# An antibody meets a cold shock domain

A lysine sits in a loop of glycines and prolines on this bacterial cold shock domain-containing protein, next to strands that carry exposed phenylalanines. Our binder, an antibody Fv, lies across both loop and strands.

The target sequence: MTGTIKTLRTEKGFGFISDGAGQEYFFHQSAIYGEGIDKLREGDSVEFDLGAAGPKGPRAENVRRTST

The starting antibody: VH: QVQLQQPGAELVKPGASVKLSCKASGYTFTSYLINWVKQRPGQGLEWIGNVIPANGATNYNEKFKNKATLTVDTSSSTAYMQLSSLTSDDSAFYYCVRLLNTYLDYWGQGTLVTVSA VL: EIVMTQAAPSVPVTPGESVSISCRSSKSLLEDDGNINLNWFLQRPGQSPQLLIYRASNRFSGVPDRFSGSGSETAFTLRTSRVEAEDVGVYYCMQISDESATFGSGTKLELK

This is the structural model for those sequences.
């Protein structure tokens, strides 16, 4: 899946990805593939997978920036 | 105008199964989870479970794991809940509800299931 | 499992009064991301529930500004500053977490 980093709380180790339809996907810094949370910025384009679903819905996993 | 359209009533016999439908319109069906909620007449609300239309993955309240089966047909933008081995305790309103982020923003009108011999 | 308690099963009101409805959770609803996923619904007679308040204090689109929500980790309040006849019905609180989704038992707002 693709989306845009909407909110980034680097000091707390998490963020949210927007899919452009109004959905936001939580991700923990441990879900970032490669470079870590310090290399992400709000507005970055990312790819991600849907993690395990719970009552709140899935979190984002395997989050990485796309080359654009 | 987001709509979740449900049939008004189903009359079923004890021991049978019923498959309830929830037809979505006015939004991209695969972008939002569909939740199901039970309400016995004059009583409170119970969360049954949800389904991710994009991949069919489900999550159930443990109380309903052996009672309800949640599915989707993305080609018709329709969510389904099958209730099995019906008893009088299953007589209730059943709502389908869209999940946006962490809140249930649009509710169907509900289907009244009546289990009667 | 998180139990949601609404201690008052009903609240009698006169139109024009201000009213508060309470809800308590058995565990803190404050999540690591700073969100509190507590929602409030109104079910009018003969209707399905409708969302009023999400994340404890945010009014959903189209909800009159006389409705407000407040609260902390385990104790939450829905207020309406001036009750109207259309506000009659049953009010439910609900939590949603990674573990469960549970409703309170409901509080019926009745005209005196």
């Amino acid at each position: 899946m693709t989306g845009t980093i909407k909110t980034l709380r680097t000091e707390k180790g998490f963020g949210f990805i927007s899919d452009g339809a109004g959905q936001e996907y939580f991700f923990h810094q441990s879900a970032i593939y490669g470079e870590g949370i310090d290399k992400l910025r709000e507005g970055d384009s990312v790819e991600f997978d849907l993690g395990a679903a719970g009552p709140k819905g899935p979190r984002a996993e395997n989050v990485r920036r796309t080359s654009t | 105008q987001v709509q979740l359209q449900q049939p008004g009533a189903e009359l079923v016999k004890p021991g049978a199964s019923v498959k309830l439908s929830c037809k979505a319109s006015g939004y991209t069906f695969t972008s939002y989870l569909i939740n199901w909620v039970k309400q016995r007449p004059g009583q409170g609300l119970e969360w049954i479970g949800n389904v991710i239309p994009a991949n069919g993955a489900t999550n159930y309240n443990e109380k309903f794991k052996n009672k309800a089966t949640l599915t989707v047909d993305t080609s018709s933008s329709t969510a389904y809940m099958q209730l099995s081995s019906l008893t009088s305790d299953d007589s209730a309103f059943y709502y389908c509800v869209r999940l946006l982020n962490t809140y249930l923003d649009y509710w169907g009108q509900g289907t009244l299931v009546t289990v009667s011999a | 499992e998180i139990v949601m308690t609404q201690a008052a099963p009903s609240v009698p009101v006169t139109p024009g009064e201000s009213v508060s409805i309470s809800c308590r959770s058995s565990k803190s609803l404050l999540e690591d991301d700073g969100n509190i996923n507590l929602n409030w619904f109104l079910q009018r007679p003969g209707q399905s529930p409708q969302l009023l308040i999400y994340r404890a204090s945010n009014r959903f689109s189209g909800v009159p500004d006389r409705f407000s929500g407040s609260g902390s980790e385990t104790a939450f309040t829905l207020r309406t500053s001036r009750v109207e006849a259309e506000d009659v019905g049953v009010y439910y609180c609900m939590q949603i977490s990674d573990e469960s989704a549970t409703f309170g038992s409901g509080t019926k707002l009745e005209l005196k």

That lysine is Lys56. Target residues have no prefix, while H: and L: mark the antibody's heavy and light chains, each numbered sequentially. All structures and outcomes here come from computation, and none has been checked by experiment. Each mutant is compared with the parent, the best design so far.

## Along the glycine-proline loop

H:Asn59 in CDR-H2 rests on Gly54, and L:Asn37 in CDR-L1 grazes Lys56. Is a mutant with H:N59F and L:N37Y predicted to bind worse? No, better, and it becomes the parent. The phenylalanine covers Ala53, Gly54 and Pro55, while the tyrosine lies against Lys56. Rings suit proline and lysine's greasy stem, though either edit could be responsible.

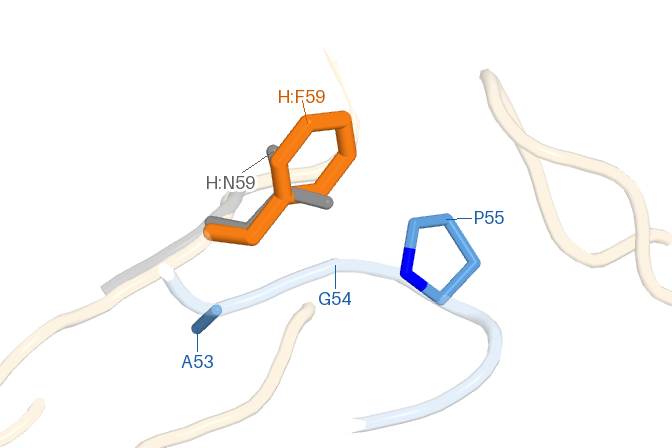
H:N59F beside Ala53, Gly54 and Pro55, with the old binder laid onto the new pose (old side chain gray, new orange, target blue). Each close-up shows one of several predicted models, with close polar atoms joined by dashes; the text follows the consensus of the predictions, so the two can differ.

L:Tyr37 now touches Lys56, and L:Ile96 in CDR-L3 touches both Pro55 and Lys56. Does combining L:Y37F with L:I96Y reduce predicted affinity? Yes, sharply. No reliable pose emerges. The larger ring may crowd the loop, or the lost hydroxyl may matter.

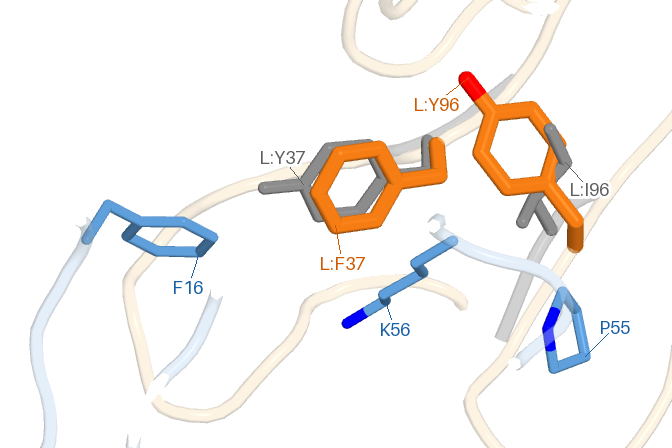
L:I96Y and L:Y37F near Phe16, Pro55 and Lys56, laid onto the parent's pose.

H:F59A removes the ring covering Ala53 through Pro55. Would you call its predicted effect beneficial, detrimental or neutral? Neutral, so the parent stays. Alanine still reaches Ala53 and Gly54. The ring looks dispensable, which hints that L:Tyr37 drove the earlier gain.

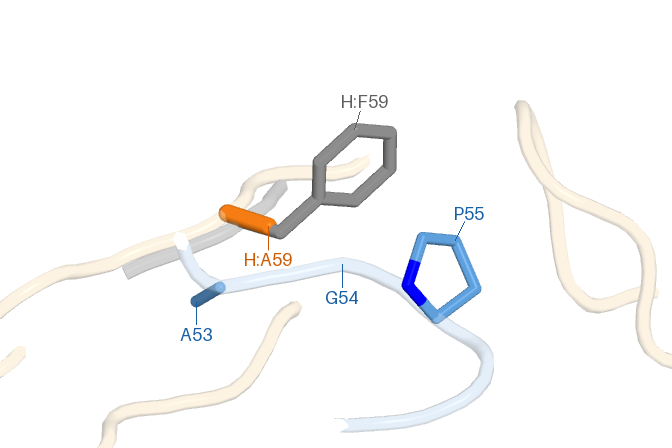
H:F59A beside Ala53, Gly54 and Pro55.

H:Leu33 in CDR-H1 sits on Gly57 and Pro58, H:Asn50 hydrogen-bonds to the Gly54 backbone, and H:Phe59 covers the loop nearby. Would H:L33F, H:N50R and H:F59M together be a predicted upgrade? No, a severe downgrade, with no dependable pose. Phenylalanine and arginine may be too bulky this close to the backbone.

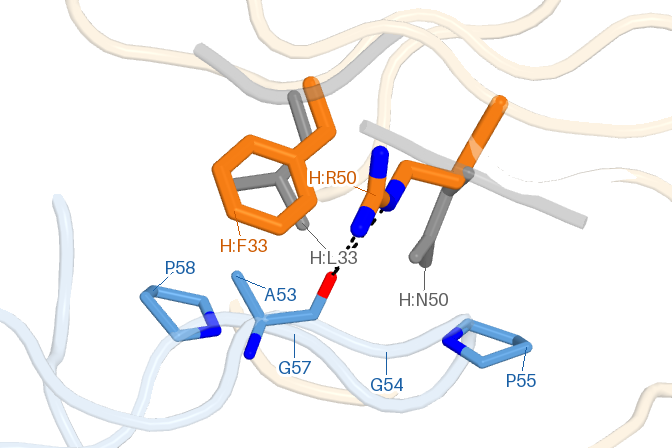
H:L33F and H:N50R near the loop from Ala53 to Pro58.

H:Ile52 touches Leu50, Ala53 and Pro58. H:Asn101 in CDR-H3 bonds to the backbone of Gly22 and Glu24, and L:Glu31 forms a salt bridge with Lys56. Is the H:I52V, H:N101S, L:E31T mutant expected to bind worse? Yes, much worse. Valine keeps only Pro58, serine bonds to Gln23 through its own backbone instead, and threonine makes no lasting contact. Shortening all these side chains probably costs too much reach.

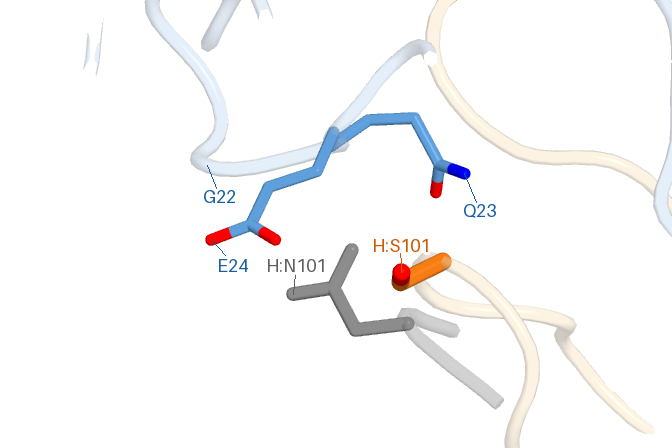
H:N101S beside Gly22, Gln23 and Glu24.

H:Leu33 and H:Asn50 hold the loop, while H:Leu100 leans on Gln23. Do H:L33S, H:N50D and H:L100I lower predicted affinity? Yes, they do. All three replacements only brush the target. Serine offers little nonpolar surface, and aspartate cannot donate a hydrogen bond as asparagine does, so either could loosen the fit.

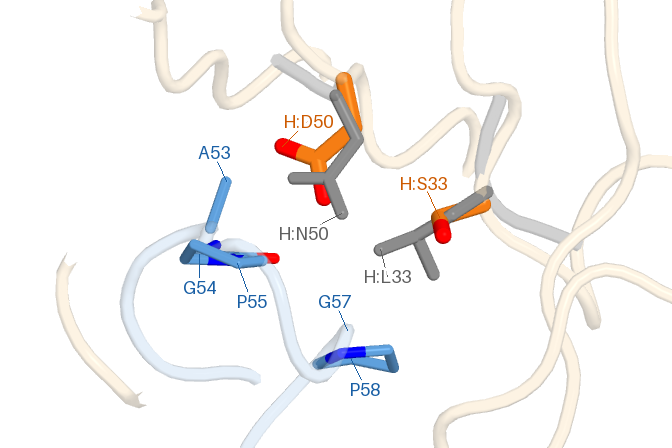
H:N50D and H:L33S near the loop from Ala53 to Pro58.

## Gly22, Gln23 and the flank of the loop

H:L100F alone replaces the leucine on Gln23. Is that predicted to help, hurt or do nothing? It helps, and this is the new parent. The ring spans Gly22 and Gln23, and the H:Ser31 backbone gains a hydrogen bond to Gln23. Glycine's exposed backbone probably makes a good bed for a flat ring.

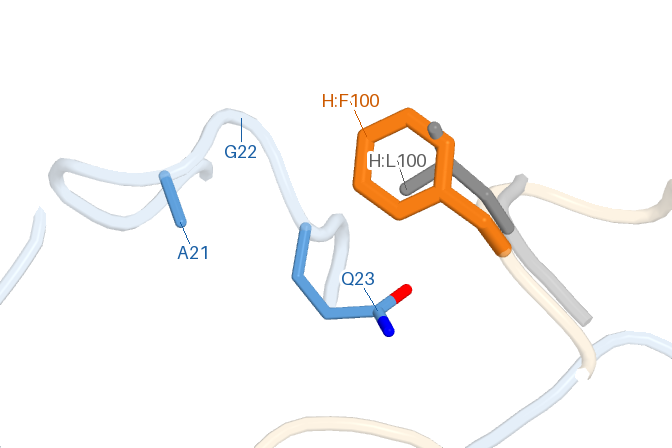
H:L100F beside Ala21, Gly22 and Gln23.

Suppose we apply H:I52T and H:F59N to the residues covering Leu50, Ala53 through Pro55, and Pro58. Is that an upgrade in the model? No, a downgrade. Asparagine bonds to the Ala53 backbone, but threonine only skims Ala53 and Pro58, and H:Asn55 lets go of Leu50 and Gly51. Thinner nonpolar cover is a plausible cause.

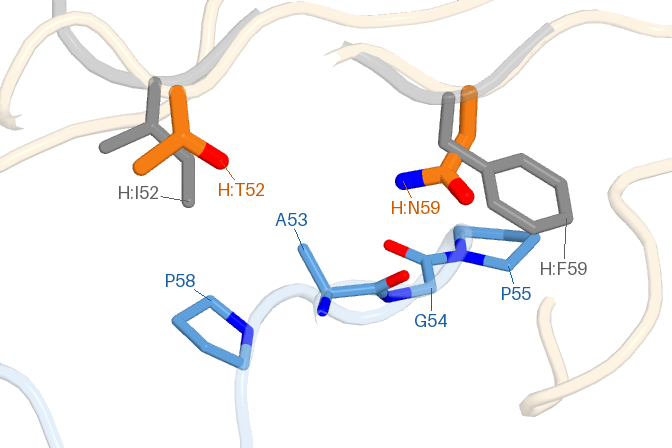
H:F59N and H:I52T near Ala53, Gly54, Pro55 and Pro58, with the old binder laid onto the new pose.

## Around Lys56 and across CDR-H1 and CDR-H2

L:Glu31 and L:Asp98 both form salt bridges with Lys56, while H:Tyr103 has no consistent target contact. Is the H:Y103A, L:E31Q, L:D98E mutant predicted to bind worse? No, better, so all three edits carry forward. Glutamine hydrogen-bonds to Lys56, glutamate pairs with both Lys56 and Arg59, and alanine stays clear of the target. Lys56 apparently accepts a neutral partner in place of one acid.

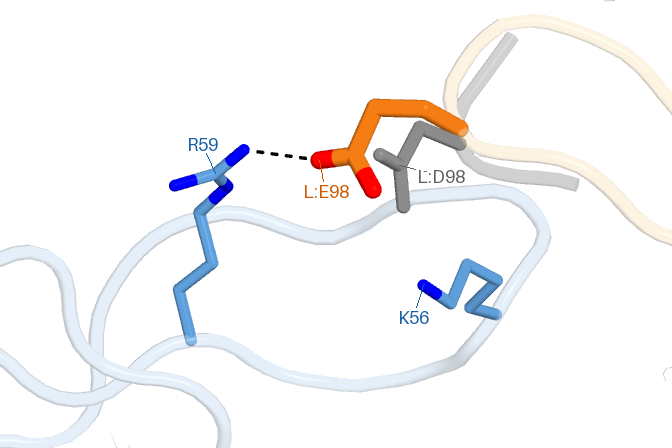
L:D98E beside Lys56 and Arg59.

H:Tyr32 only brushes Gln23. Does H:Y32I weaken predicted binding? No, it is about unchanged, and the parent stays. Isoleucine brushes Gln23 too, so there was probably little to lose.

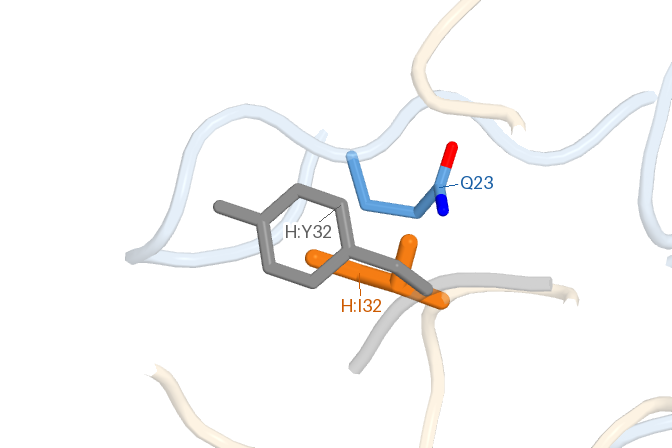
H:Y32I beside Gln23.

H:Ile52 bridges Leu50, Ala53 and Pro58, and H:Ala54 grazes Leu50. Are H:I52L and H:A54L together beneficial, detrimental or neutral in prediction? Detrimental. H:Leu54 reaches Met1, but H:Leu52 keeps only Pro58, and H:Leu33 loses Gly57 and Pro58. The new contact seems not to repay the loosened hold on the loop.

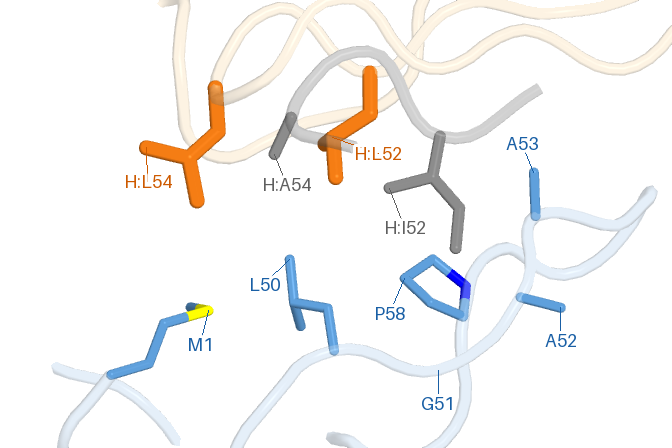
H:I52L and H:A54L near Met1, Leu50 through Ala53, and Pro58.

L:E98D shortens the acid that pairs with Lys56 and Arg59. Would it be a predicted upgrade? No, more of a wash, and we keep the parent. Aspartate holds Lys56 without Arg59. The arginine bridge therefore looks optional, and the earlier gain more likely involves H:Y103A or L:E31Q.

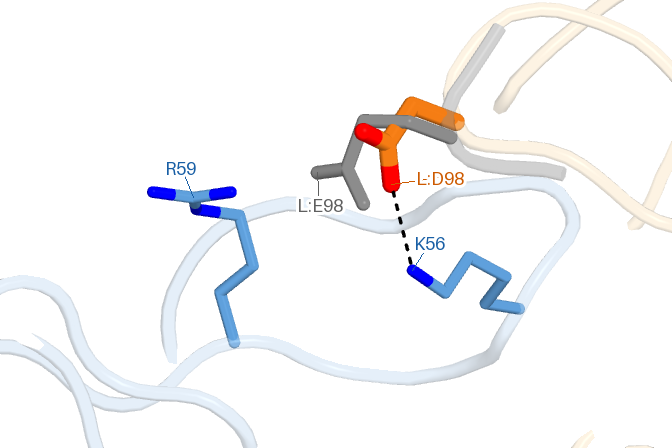
L:E98D beside Lys56 and Arg59.

H:L33T and H:N50R again replace the contacts with Gly57, Pro58 and the Gly54 backbone. Should we expect worse binding? Yes, far worse, and the model settles on no pose. Both mutants carrying H:Arg50 end this way. That makes the long, positive side chain a suspect, though H:Leu33 changes each time too.

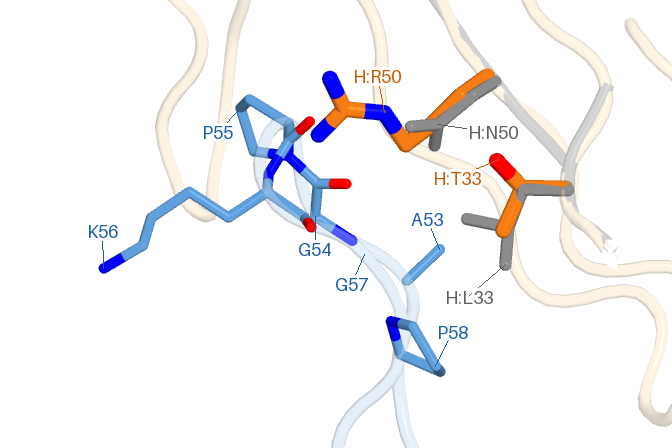
H:L33T and H:N50R near Ala53 through Pro58, laid onto the parent's pose.

## CDR-H3 and the neighbouring loops

H:Phe100 lies over Gly22 and Gln23, while L:Ala56 in CDR-L2 makes no regular contact. Do H:F100V and L:A56V cut predicted affinity? Yes, steeply. H:Val100 scarcely reaches Gly22, and L:Val56 stays off the target. The bonds from H:Ser31 to Gln23, L:Gln31 to Lys56 and L:Arg55 to Glu24 disappear. Losing the ring is the likelier cause, though it is not isolated.

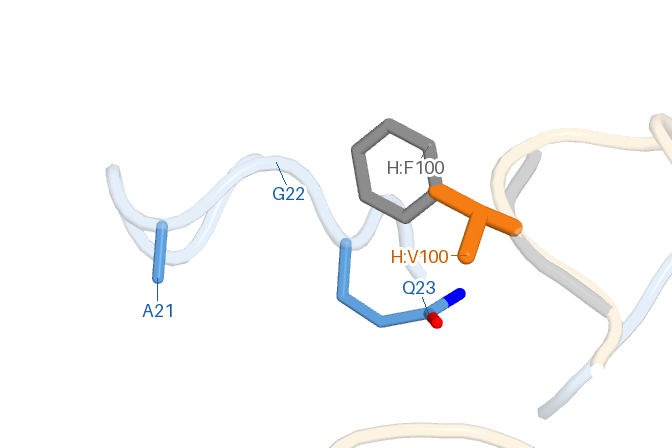
H:F100V beside Ala21, Gly22 and Gln23.

H:N101P replaces the asparagine bonded to the Gly22 and Glu24 backbone. Is the forecast good, bad or indifferent? Very bad. Proline still touches Glu24, but those hydrogen bonds go, along with the L:Arg55 salt bridge to Glu24. Proline has no donor to offer this strand and may also distort CDR-H3.

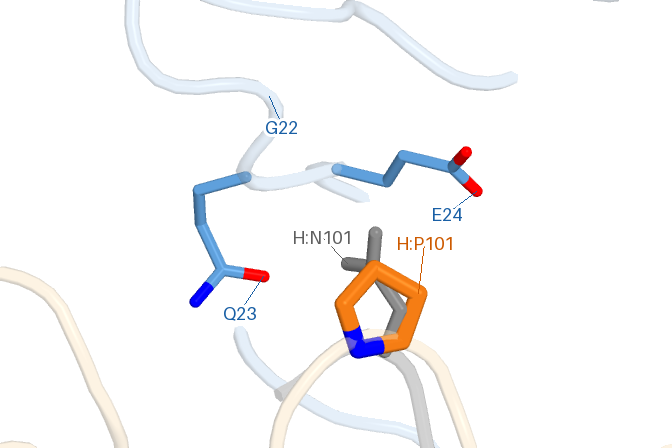
H:N101P beside Gly22, Gln23 and Glu24.

H:Ala57 touches Ala52, L:Tyr37 lies on Lys56, and L:Glu98 pairs with Lys56 and Arg59. Would H:A57M, L:Y37R and L:E98D make a predicted upgrade? No, a large downgrade. Methionine keeps Ala52 and aspartate keeps Lys56, but arginine puts a positive charge beside that lysine. Since L:E98D alone is neutral, repulsion is the natural suspect.

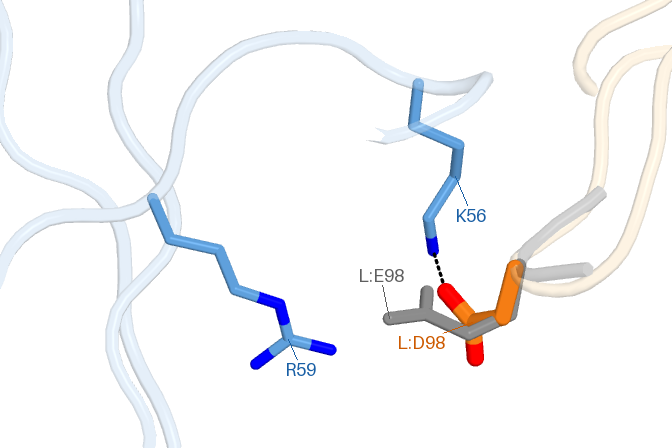
L:E98D beside Lys56 and Arg59.

L:Ala101 in CDR-L3 only just reaches Pro55. Is L:A101F predicted to bind worse? Yes, much worse. The ring does press on Pro55, but H:Ile52 and H:Asn55 lose Leu50, and the bond to Gly51 goes. The extra bulk seems to shift the target away from that part of CDR-H2.

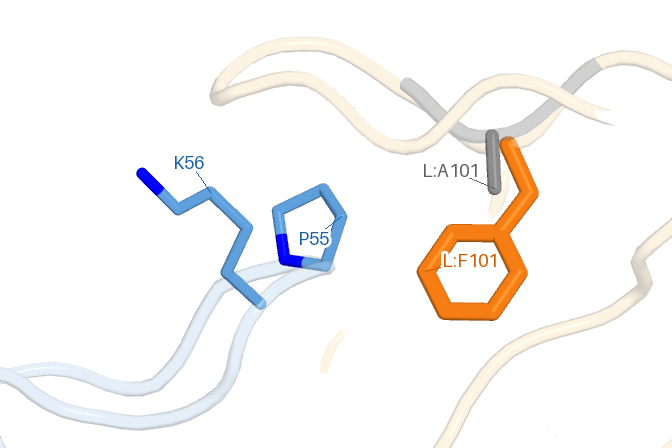
L:A101F near Pro55 and Lys56, with the old binder laid onto the new pose.

H:Ile52 touches Leu50, Ala53 and Pro58, H:Ala54 grazes Leu50, and H:Thr102 rests on Lys56. Do H:I52T, H:A54Y and H:T102W reduce predicted affinity? No, they raise it, and all are kept. Threonine makes only light contact, but tyrosine covers Met1 and Leu50. Tryptophan lies against Phe16, Glu24 and Lys56 and hydrogen-bonds to the lysine's backbone. The rings plausibly outweigh the lost isoleucine packing, though neither is tested alone.

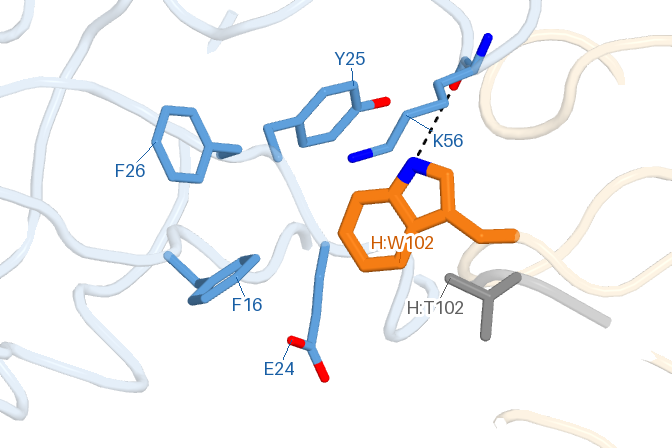
H:T102W among Phe16, Glu24, Tyr25, Phe26 and Lys56.

## The whole interface

That mutant is the best design overall, predicted with a confident interface to bind far better than the start. It carries H:I52T, H:A54Y, H:N59F, H:L100F, H:T102W, H:Y103A, L:E31Q, L:N37Y and L:D98E.

Its sequence: VH: QVQLQQPGAELVKPGASVKLSCKASGYTFTSYLINWVKQRPGQGLEWIGNVTPYNGATFYNEKFKNKATLTVDTSSSTAYMQLSSLTSDDSAFYYCVRLFNWALDYWGQGTLVTVSA VL: EIVMTQAAPSVPVTPGESVSISCRSSKSLLQDDGNIYLNWFLQRPGQSPQLLIYRASNRFSGVPDRFSGSGSETAFTLRTSRVEAEDVGVYYCMQISEESATFGSGTKLELK

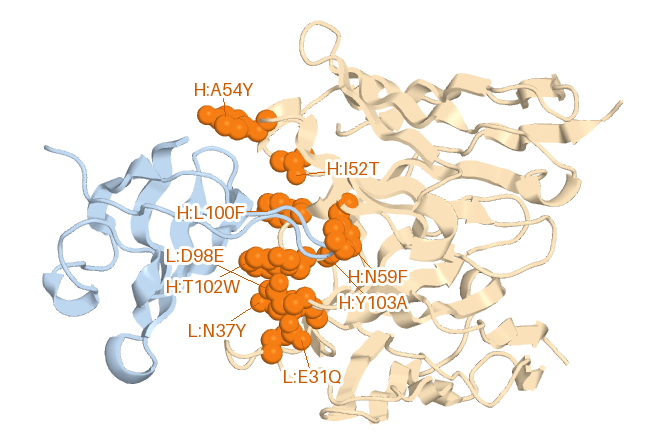
The final complex, with the target pale blue, the binder pale orange and side chains that differ from the start as orange spheres.

The predictions favor surrounding Lys56 with packing from L:Tyr37, L:Ile96 and H:Trp102, plus an acid of either length at L:98. Along Gly22 to Glu24, they favor a flat ring at H:100 and a hydrogen-bonding asparagine at H:101, the best-isolated preferences here. Against the glycine-proline loop, the best designs keep H:Leu33 and H:Asn50, and a tyrosine at H:54 extends the cover to Met1 and Leu50. H:32 and H:59 look more forgiving.

The models argue against proline at H:101 and a bulky ring at L:101. Less certainly, because other edits come along, they disfavor arginine at H:50 or beside Lys56, tyrosine at L:96, and a small branched side chain at H:100.